# Antibody Fv variants against a Chryseobacterium MepB family protein

Target, a MepB family protein from Chryseobacterium: MKLLNLKTIEEQLFQPLGLICSNIEEDLECREYSGFNFTVDEKNIKFRISKITPTKTGQFVTLWKRDENGETIPFELNDNFDFYLIAAFKDQLSGIFIFPKNILSKKGILSNEKKKGKRGFRIYPTWDTAENKQAIKTQEWQTQYFLEFSKDRDAILQHARILLKI

Starting Fv: VH: QVQLQQSGPRLVRPSQTLSLTCAISGDSISSKGLAWSWIRQSPSRGLEWLGRTLVYLGTSNYYAVSVKSRITVNPDTSRNQFTLQLNSVTPEDTALYYCAREKLDLATADYFDYWGQGTLVTVSS VL: QSALTQPASVSGSPGQSITISCTGTSSNIGGYFGVSWYQQHPDKAPKVLLYDDSYRASGVSSRFSGSKSGNTASLTISGLQAEDQADYHCSSKLNPEITVFGGGTKLTVL

Modelled complex:
């Protein structure tokens, strides 16, 4: 079984960076995507593992909260998290997206006063071949925030440091 | 108060290595949330960012594509300073060179809040 | 040619307002990456005025303000004074690792 959990990400990413995960809480409503919330270097992290879906290129992941009526709604820029981390797997390939909250806002994933965000969205790791114009544009900006674990370890950690601002 | 004091030769011959040092006082090169950059200025290209070193829980270096094959930025934590080495220089590398502190901010964009005094480096025979 | 485009020069009279533009692309100024602005007097190092499009650095007069629309960031100087005569530079990122500057704008106060 190739189920990657948070402990494996700690070993592959955080421990080599000298970072310690604290305040680790499972997000019980997001178990389908292995949801956890935790802190590293005083930064609040939302963590997920994305899913391959049968009919579309790329993978799918959710990012939502509940309103006062219990209905699912998108997150907002002022919600209490700094980064959205998404581990992705396909066959023997693995990697992680490190999305700062602000890019999610600028790309319309988080809600603002004028525009409703999204409760889930597709991600495109470097190994997927995006086929239409919108998917290609999405992959181009997303992969700026992507670390593929099969690559040079020093280059991976170098990119992670600047993405996490450490 | 933070100060960046530059030193190094003002004249370098073509094909040789340009080497400059930036000494930091009033701060630590390894401080959290900071990076340290070299930037140069010429009449033909204006300000040009060359590279940065990030020294917190390890060292990472980042270089502009235009100079990536020739540049090295080296931190020295024991002396609280960082150096620029630019190999195989030509007269096109003649410029006023600055070091600068780069503030890394989650809520805002990164920016350069403290600059060295500048060193004019001439590359000629 | 720099990745960020600024006018080579602008001019204004004391007391007036002037605006300096900095134009990039949808992947830098028009996207996630904020713009910072620097003032440089002759023979001096640059000094930060604004960061993240509109936030003033410590000690910077409220006469300096910033905005962004589409792929263009703007620095506005109101109540123009003789000491505002300087070069002005914008900066942003091309991607998370790479920083770029505009070509610079010489402001003349007449």

Binder residues carry a VH or VL label, and unlabelled residues belong to the target. Numbering is sequential along each chain, with no antibody scheme applied.

The site includes the target's C-terminal helix and tail (Q158 to I166), an acidic loop (D41, E42), a patch around F83, and helices bearing N102 to K107 and Q144 and Y145. All structures and outcomes here are computed predictions, untested by experiment. Each trial mutates the parent sequence, meaning the best design so far.

## 1. VH K32P

VH K32, in CDR-H1, forms salt bridges with D41 and E42 and hydrogen-bonds to the D41 backbone, although it also lies near the positive K43. Predicted binding under VH K32P is severely impaired, and the parent sequence stays.

The variant cannot be placed reliably on the target. Proline removes the charge and restricts the backbone, either of which could undo the grip on the acidic loop.

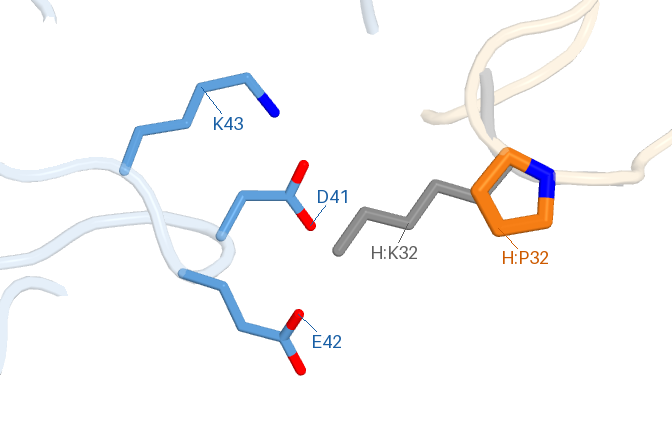
VH K32P laid onto the parent pose near D41, E42 and K43, with the old side chain gray, the new one orange and target residues blue. Each close-up shows one of several predicted models, with close polar atoms joined by dashes; the description keeps to bonds found in a majority of the models.

## 2. VL L94A

VL L94, in CDR-L3, has no consistent contact with the target. Introducing VL L94A is predicted to raise binding, and the mutation is carried forward.

The alanine only grazes Q144, so direct contacts do not explain the gain. A smaller side chain may help the loop settle.

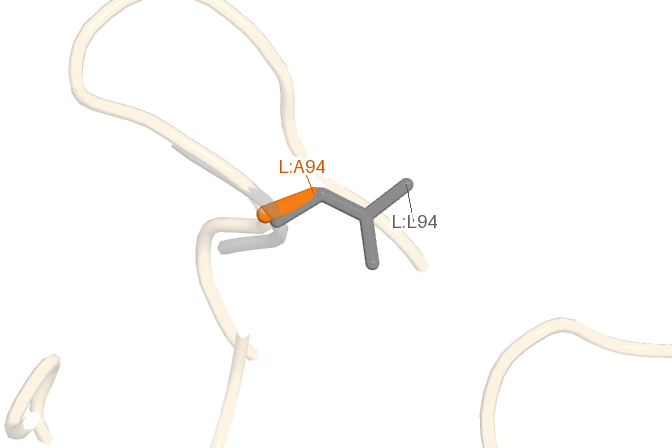
VL L94A, with no target residue near enough to draw.

## 3. VH K32N and VH D105E

VH K32 pairs with D41 and E42, while VH D105 in CDR-H3 hydrogen-bonds through its backbone to K165. The expected consequence of these mutations is greatly weakened binding, and neither is kept.

No dependable pose emerges. Losing the lysine's salt bridges would account for both this trial and the proline result, though VH D105E may contribute.

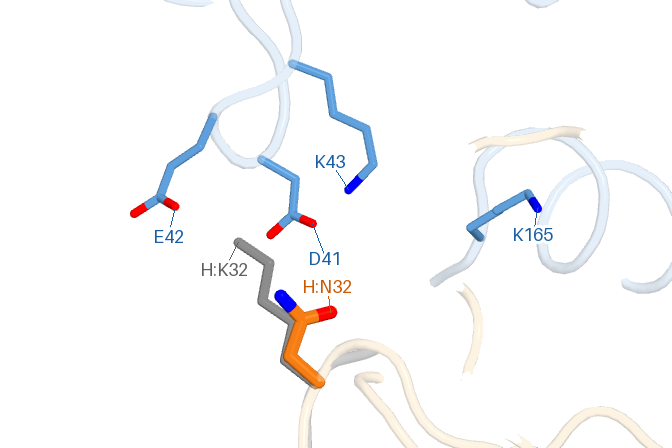
VH K32N laid onto the parent pose, with D41, E42, K43 and K165.

## 4. VH L106V and VL Y32N

VH L106, in CDR-H3, rests against K43, F83 and K165, and VL Y32, in CDR-L1, against I103 and K106. Modelled binding under the pair is improved, and both join the parent sequence.

The valine contacts K43, D82 and F83. The asparagine stays against K106 and hydrogen-bonds to K107, while VL D52 and VL D53 in CDR-L2 gain salt bridges to K106. Trimming bulk may let these charges meet, but the mutations' shares cannot be separated.

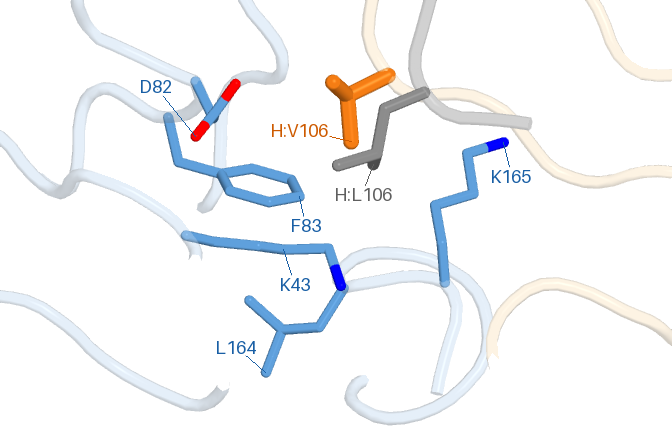
VH L106V with K43, D82, F83, L164 and K165.

## 5. VH N61T and VL N32G

VH N61, in CDR-H2, hydrogen-bonds through its backbone to Q158, and VL N32 contacts K106 and K107. Introducing threonine and glycine is expected to raise binding, and both are carried forward.

The threonine keeps the backbone bond, and the glycine only brushes N102, I103, K106 and K107. Elsewhere, VL F33 now meets Q144, VL P96 meets Y145, and VL D52 hydrogen-bonds to N102. The light chain may seat better with less bulk, although neither mutation is tested alone.

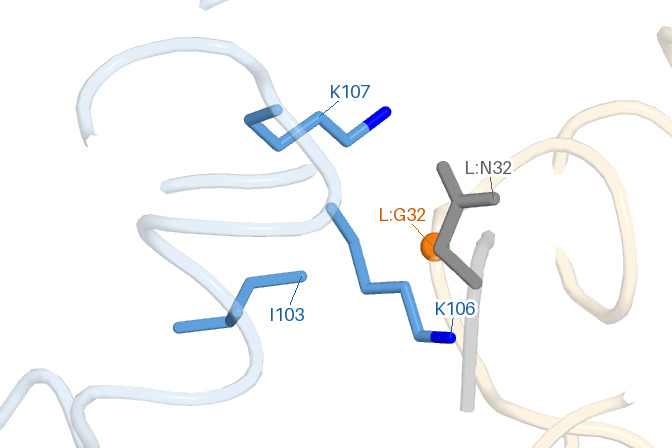
VL N32G with I103, K106 and K107.

## 6. VH L57F and VL G30N

The backbone of VH L57, in CDR-H2, hydrogen-bonds to R161, and VL G30, in CDR-L1, grazes K107. The computed consequence is much weaker binding, so the parent sequence stands.

Neither new residue holds a lasting contact. The Fv shifts on the target, and VH K32 loses its bonds to D41. One or both larger side chains may fit the earlier pose poorly.

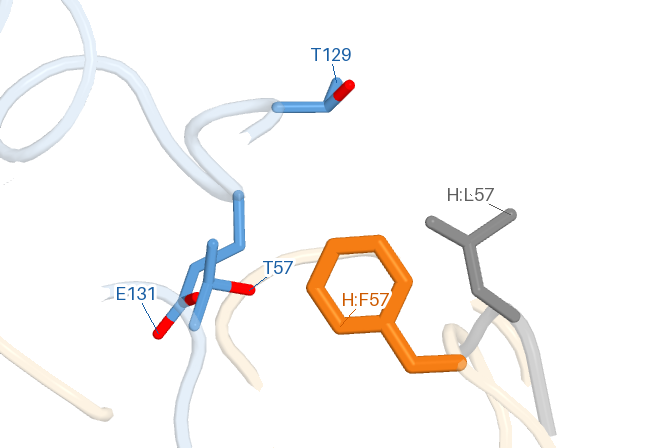
VH L57F with T57, T129 and E131, the parent binder laid onto the variant's pose.

## 7. VH L104Y

VH L104, in CDR-H3, lies against K165. Predicted binding under VH L104Y is strongly impaired, and the leucine stays.

The tyrosine still contacts K165 and adds a hydrogen bond to the I166 backbone. However, VH Y62 loses its bond to the I162 backbone, and VH V106 its backbone pairing with N102. The ring probably displaces its neighbours, costing more than the new bond returns.

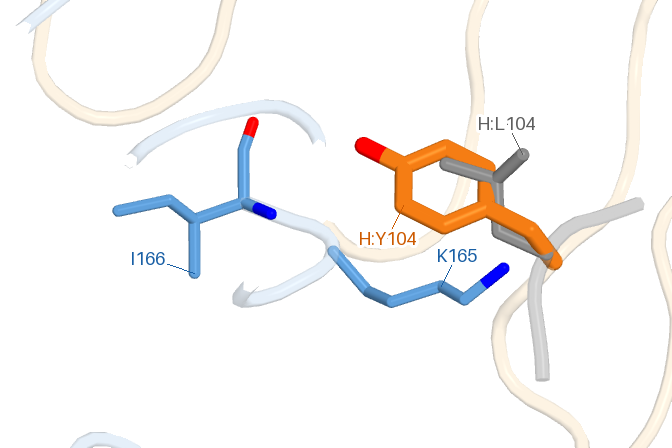
VH L104Y with K165 and I166.

## 8. VH L104I and VL S27G

VH L104 packs against K165, and VL S27, in CDR-L1, lightly touches Q144. Introducing these mutations is predicted to lower binding sharply, and both are dropped.

The isoleucine only skims I162, K165 and I166, and the glycine has no regular partner. Together with the tyrosine result, this suggests that leucine's particular shape matters, though a more flexible CDR-L1 could also hurt.

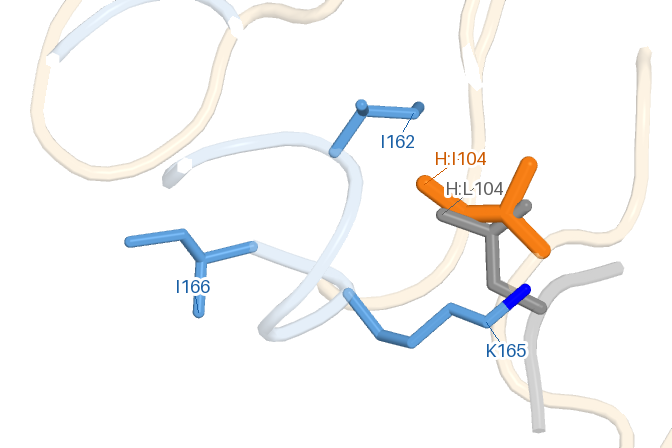
VH L104I with I162, K165 and I166.

## 9. VH L54Y and VH A107M

VH L54, in CDR-H2, sits against I162 and I166, while VH A107, in CDR-H3, hydrogen-bonds through its backbone to N102. The modelled consequence is greatly weakened binding, and neither mutation is retained.

The tyrosine contacts K165 and I166 and hydrogen-bonds to their backbones. The methionine keeps the N102 bond and reaches L77 and K101. Yet the bonds from VH Y62 to I162 and VH V106 to N102 disappear, and VL P96 leaves Y145. The added bulk plausibly unsettles the surrounding interface.

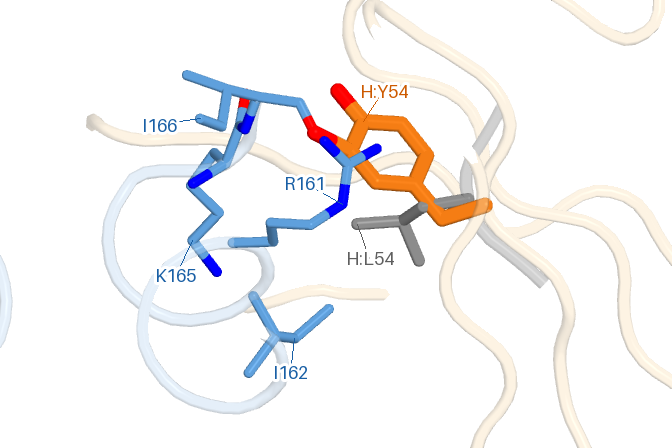
VH L54Y with R161, I162, K165 and I166.

## 10. VH A109Y and VL E97S

VH A109, in CDR-H3, just reaches N102. VL E97, in CDR-L3, lies against H159 and hydrogen-bonds to it. Computed binding under the pair is severely impaired, leaving the parent sequence unchanged.

The pose is too uncertain to assign contacts. Crowding by tyrosine and loss of the H159 bond with the shorter serine are both possible causes.

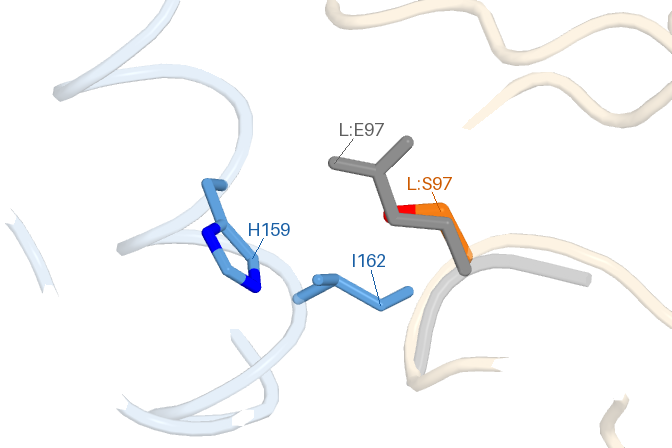
VL E97S with H159 and I162.

## 11. VH D110W

VH D110, in CDR-H3, forms a salt bridge with K165. Introducing VH D110W is expected to lower binding greatly, so the aspartate stays.

Tryptophan packs against I162, but the salt bridge is gone. VH V106 also loses its D82 contact and N102 backbone bond, and VH Y62 its I162 bond. A small acid likely suits this spot, especially with the positive VL K93 close to K165 in the parent.

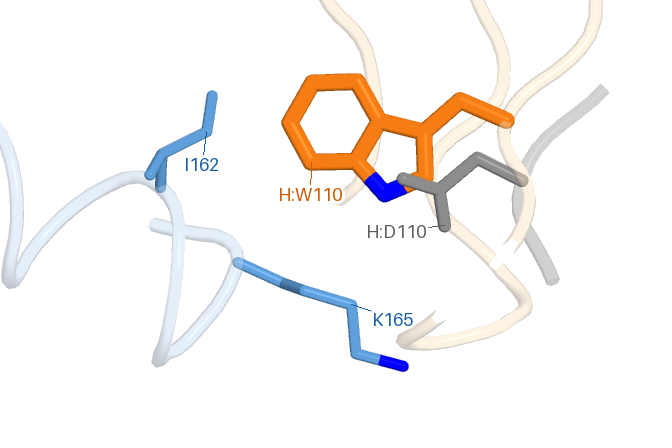
VH D110W with I162 and K165.

## 12. VH G58Y and VH D105Q

VH G58, in CDR-H2, grazes R161, and VH D105 grazes K165. The predicted consequence is much weaker binding, and neither mutation is kept.

The tyrosine lies against L17 and R161, with a backbone bond to R161, and the glutamine's backbone bonds to K165. Meanwhile VH L54 leaves I166, and the bonds from VH L57 to R161 and VH Y62 to I162 break. Replacing glycine may distort CDR-H2, but both trials that alter VH D105 fare badly, so that change may matter too.

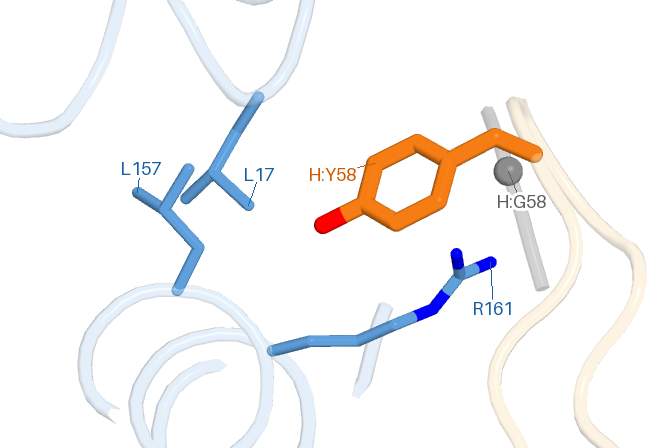
VH G58Y with L17, L157 and R161.

## 13. VL G32L and VL F33L

VL G32 skims N102, I103, K106 and K107, and its neighbour VL F33 rests on Q144. Modelled binding under the two leucines is strongly impaired, and the parent sequence stands.

VL L32 contacts I103, K107 and W141 and makes a backbone bond to K106, while VL L33 touches the target only lightly. VH V106 and VH A107 lose their backbone bonds to N102, which bonds to VH T108 instead. Renewed bulk may push CDR-H3 out of register, though losing the aromatic ring could also be responsible.

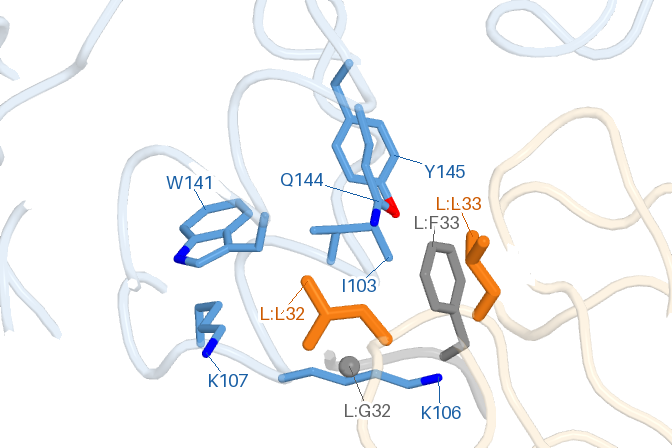
VL G32L and VL F33L with I103, K106, K107, W141, Q144 and Y145.

## 14. VH L57S and VL Y55R

VH L57 bonds through its backbone to R161, and VL Y55, in CDR-L2, brushes L77. Introducing the pair is predicted to leave binding roughly intact. With no clear gain, the parent sequence stays.

The serine hydrogen-bonds to R161 and the I166 backbone, while the arginine finds no stable partner. VH Y56 loses its backbone bond to R161, and VL D52 its bond to N102, so gains and losses may cancel.

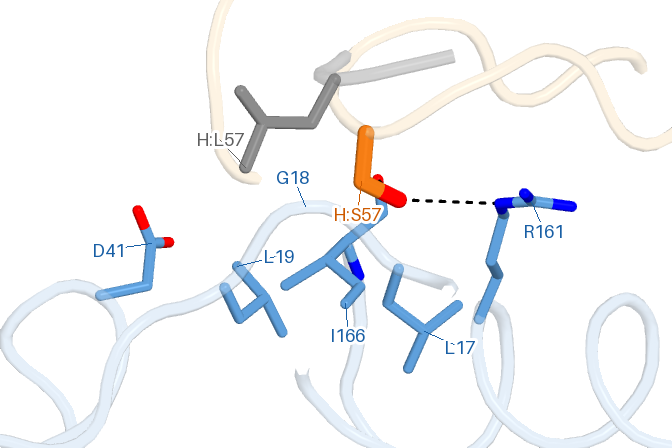
VH L57S with L17, G18, L19, D41, R161 and I166.

## The best design and what the predictions favor

The best variant is that of trial 5, which differs from the start by VH N61T, VH L106V, VL Y32G and VL L94A. It is predicted to bind far better than the start, with a confidently modelled interface.

Final Fv: VH: QVQLQQSGPRLVRPSQTLSLTCAISGDSISSKGLAWSWIRQSPSRGLEWLGRTLVYLGTSTYYAVSVKSRITVNPDTSRNQFTLQLNSVTPEDTALYYCAREKLDVATADYFDYWGQGTLVTVSS VL: QSALTQPASVSGSPGQSITISCTGTSSNIGGGFGVSWYQQHPDKAPKVLLYDDSYRASGVSSRFSGSKSGNTASLTISGLQAEDQADYHCSSKANPEITVFGGGTKLTVL

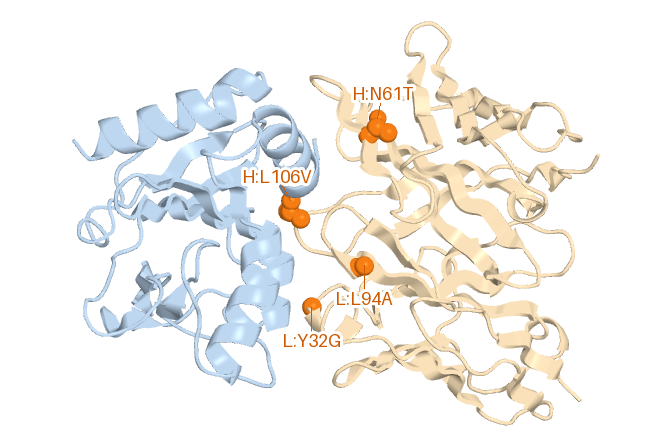
The final complex, with the target pale blue, the binder pale orange and side chains that differ from the start as orange spheres.

The predictions favor matched charges: lysine at VH 32 for D41 and E42, aspartate at VH 110 for K165, and acids at VL 52 and VL 53 for K106. Along the target's C-terminal segment they favor leucines at VH 54 and VH 104, supported by VH Y56 and VH Y62, which both pack and hydrogen-bond. VL F33 and VL P96 cover the area around Q144, and VL E97 engages H159.

Small residues are favored elsewhere: alanine at VL 94 and, on the evidence of paired mutations, glycine at VL 32 and valine at VH 106. The predictions argue against removing the salt bridges or adding bulk to the contact loops. Larger side chains often gain contacts of their own in variants that rank far worse, repeatedly alongside loss of the bonds from VH Y62 to I162 and from the CDR-H3 backbone to N102.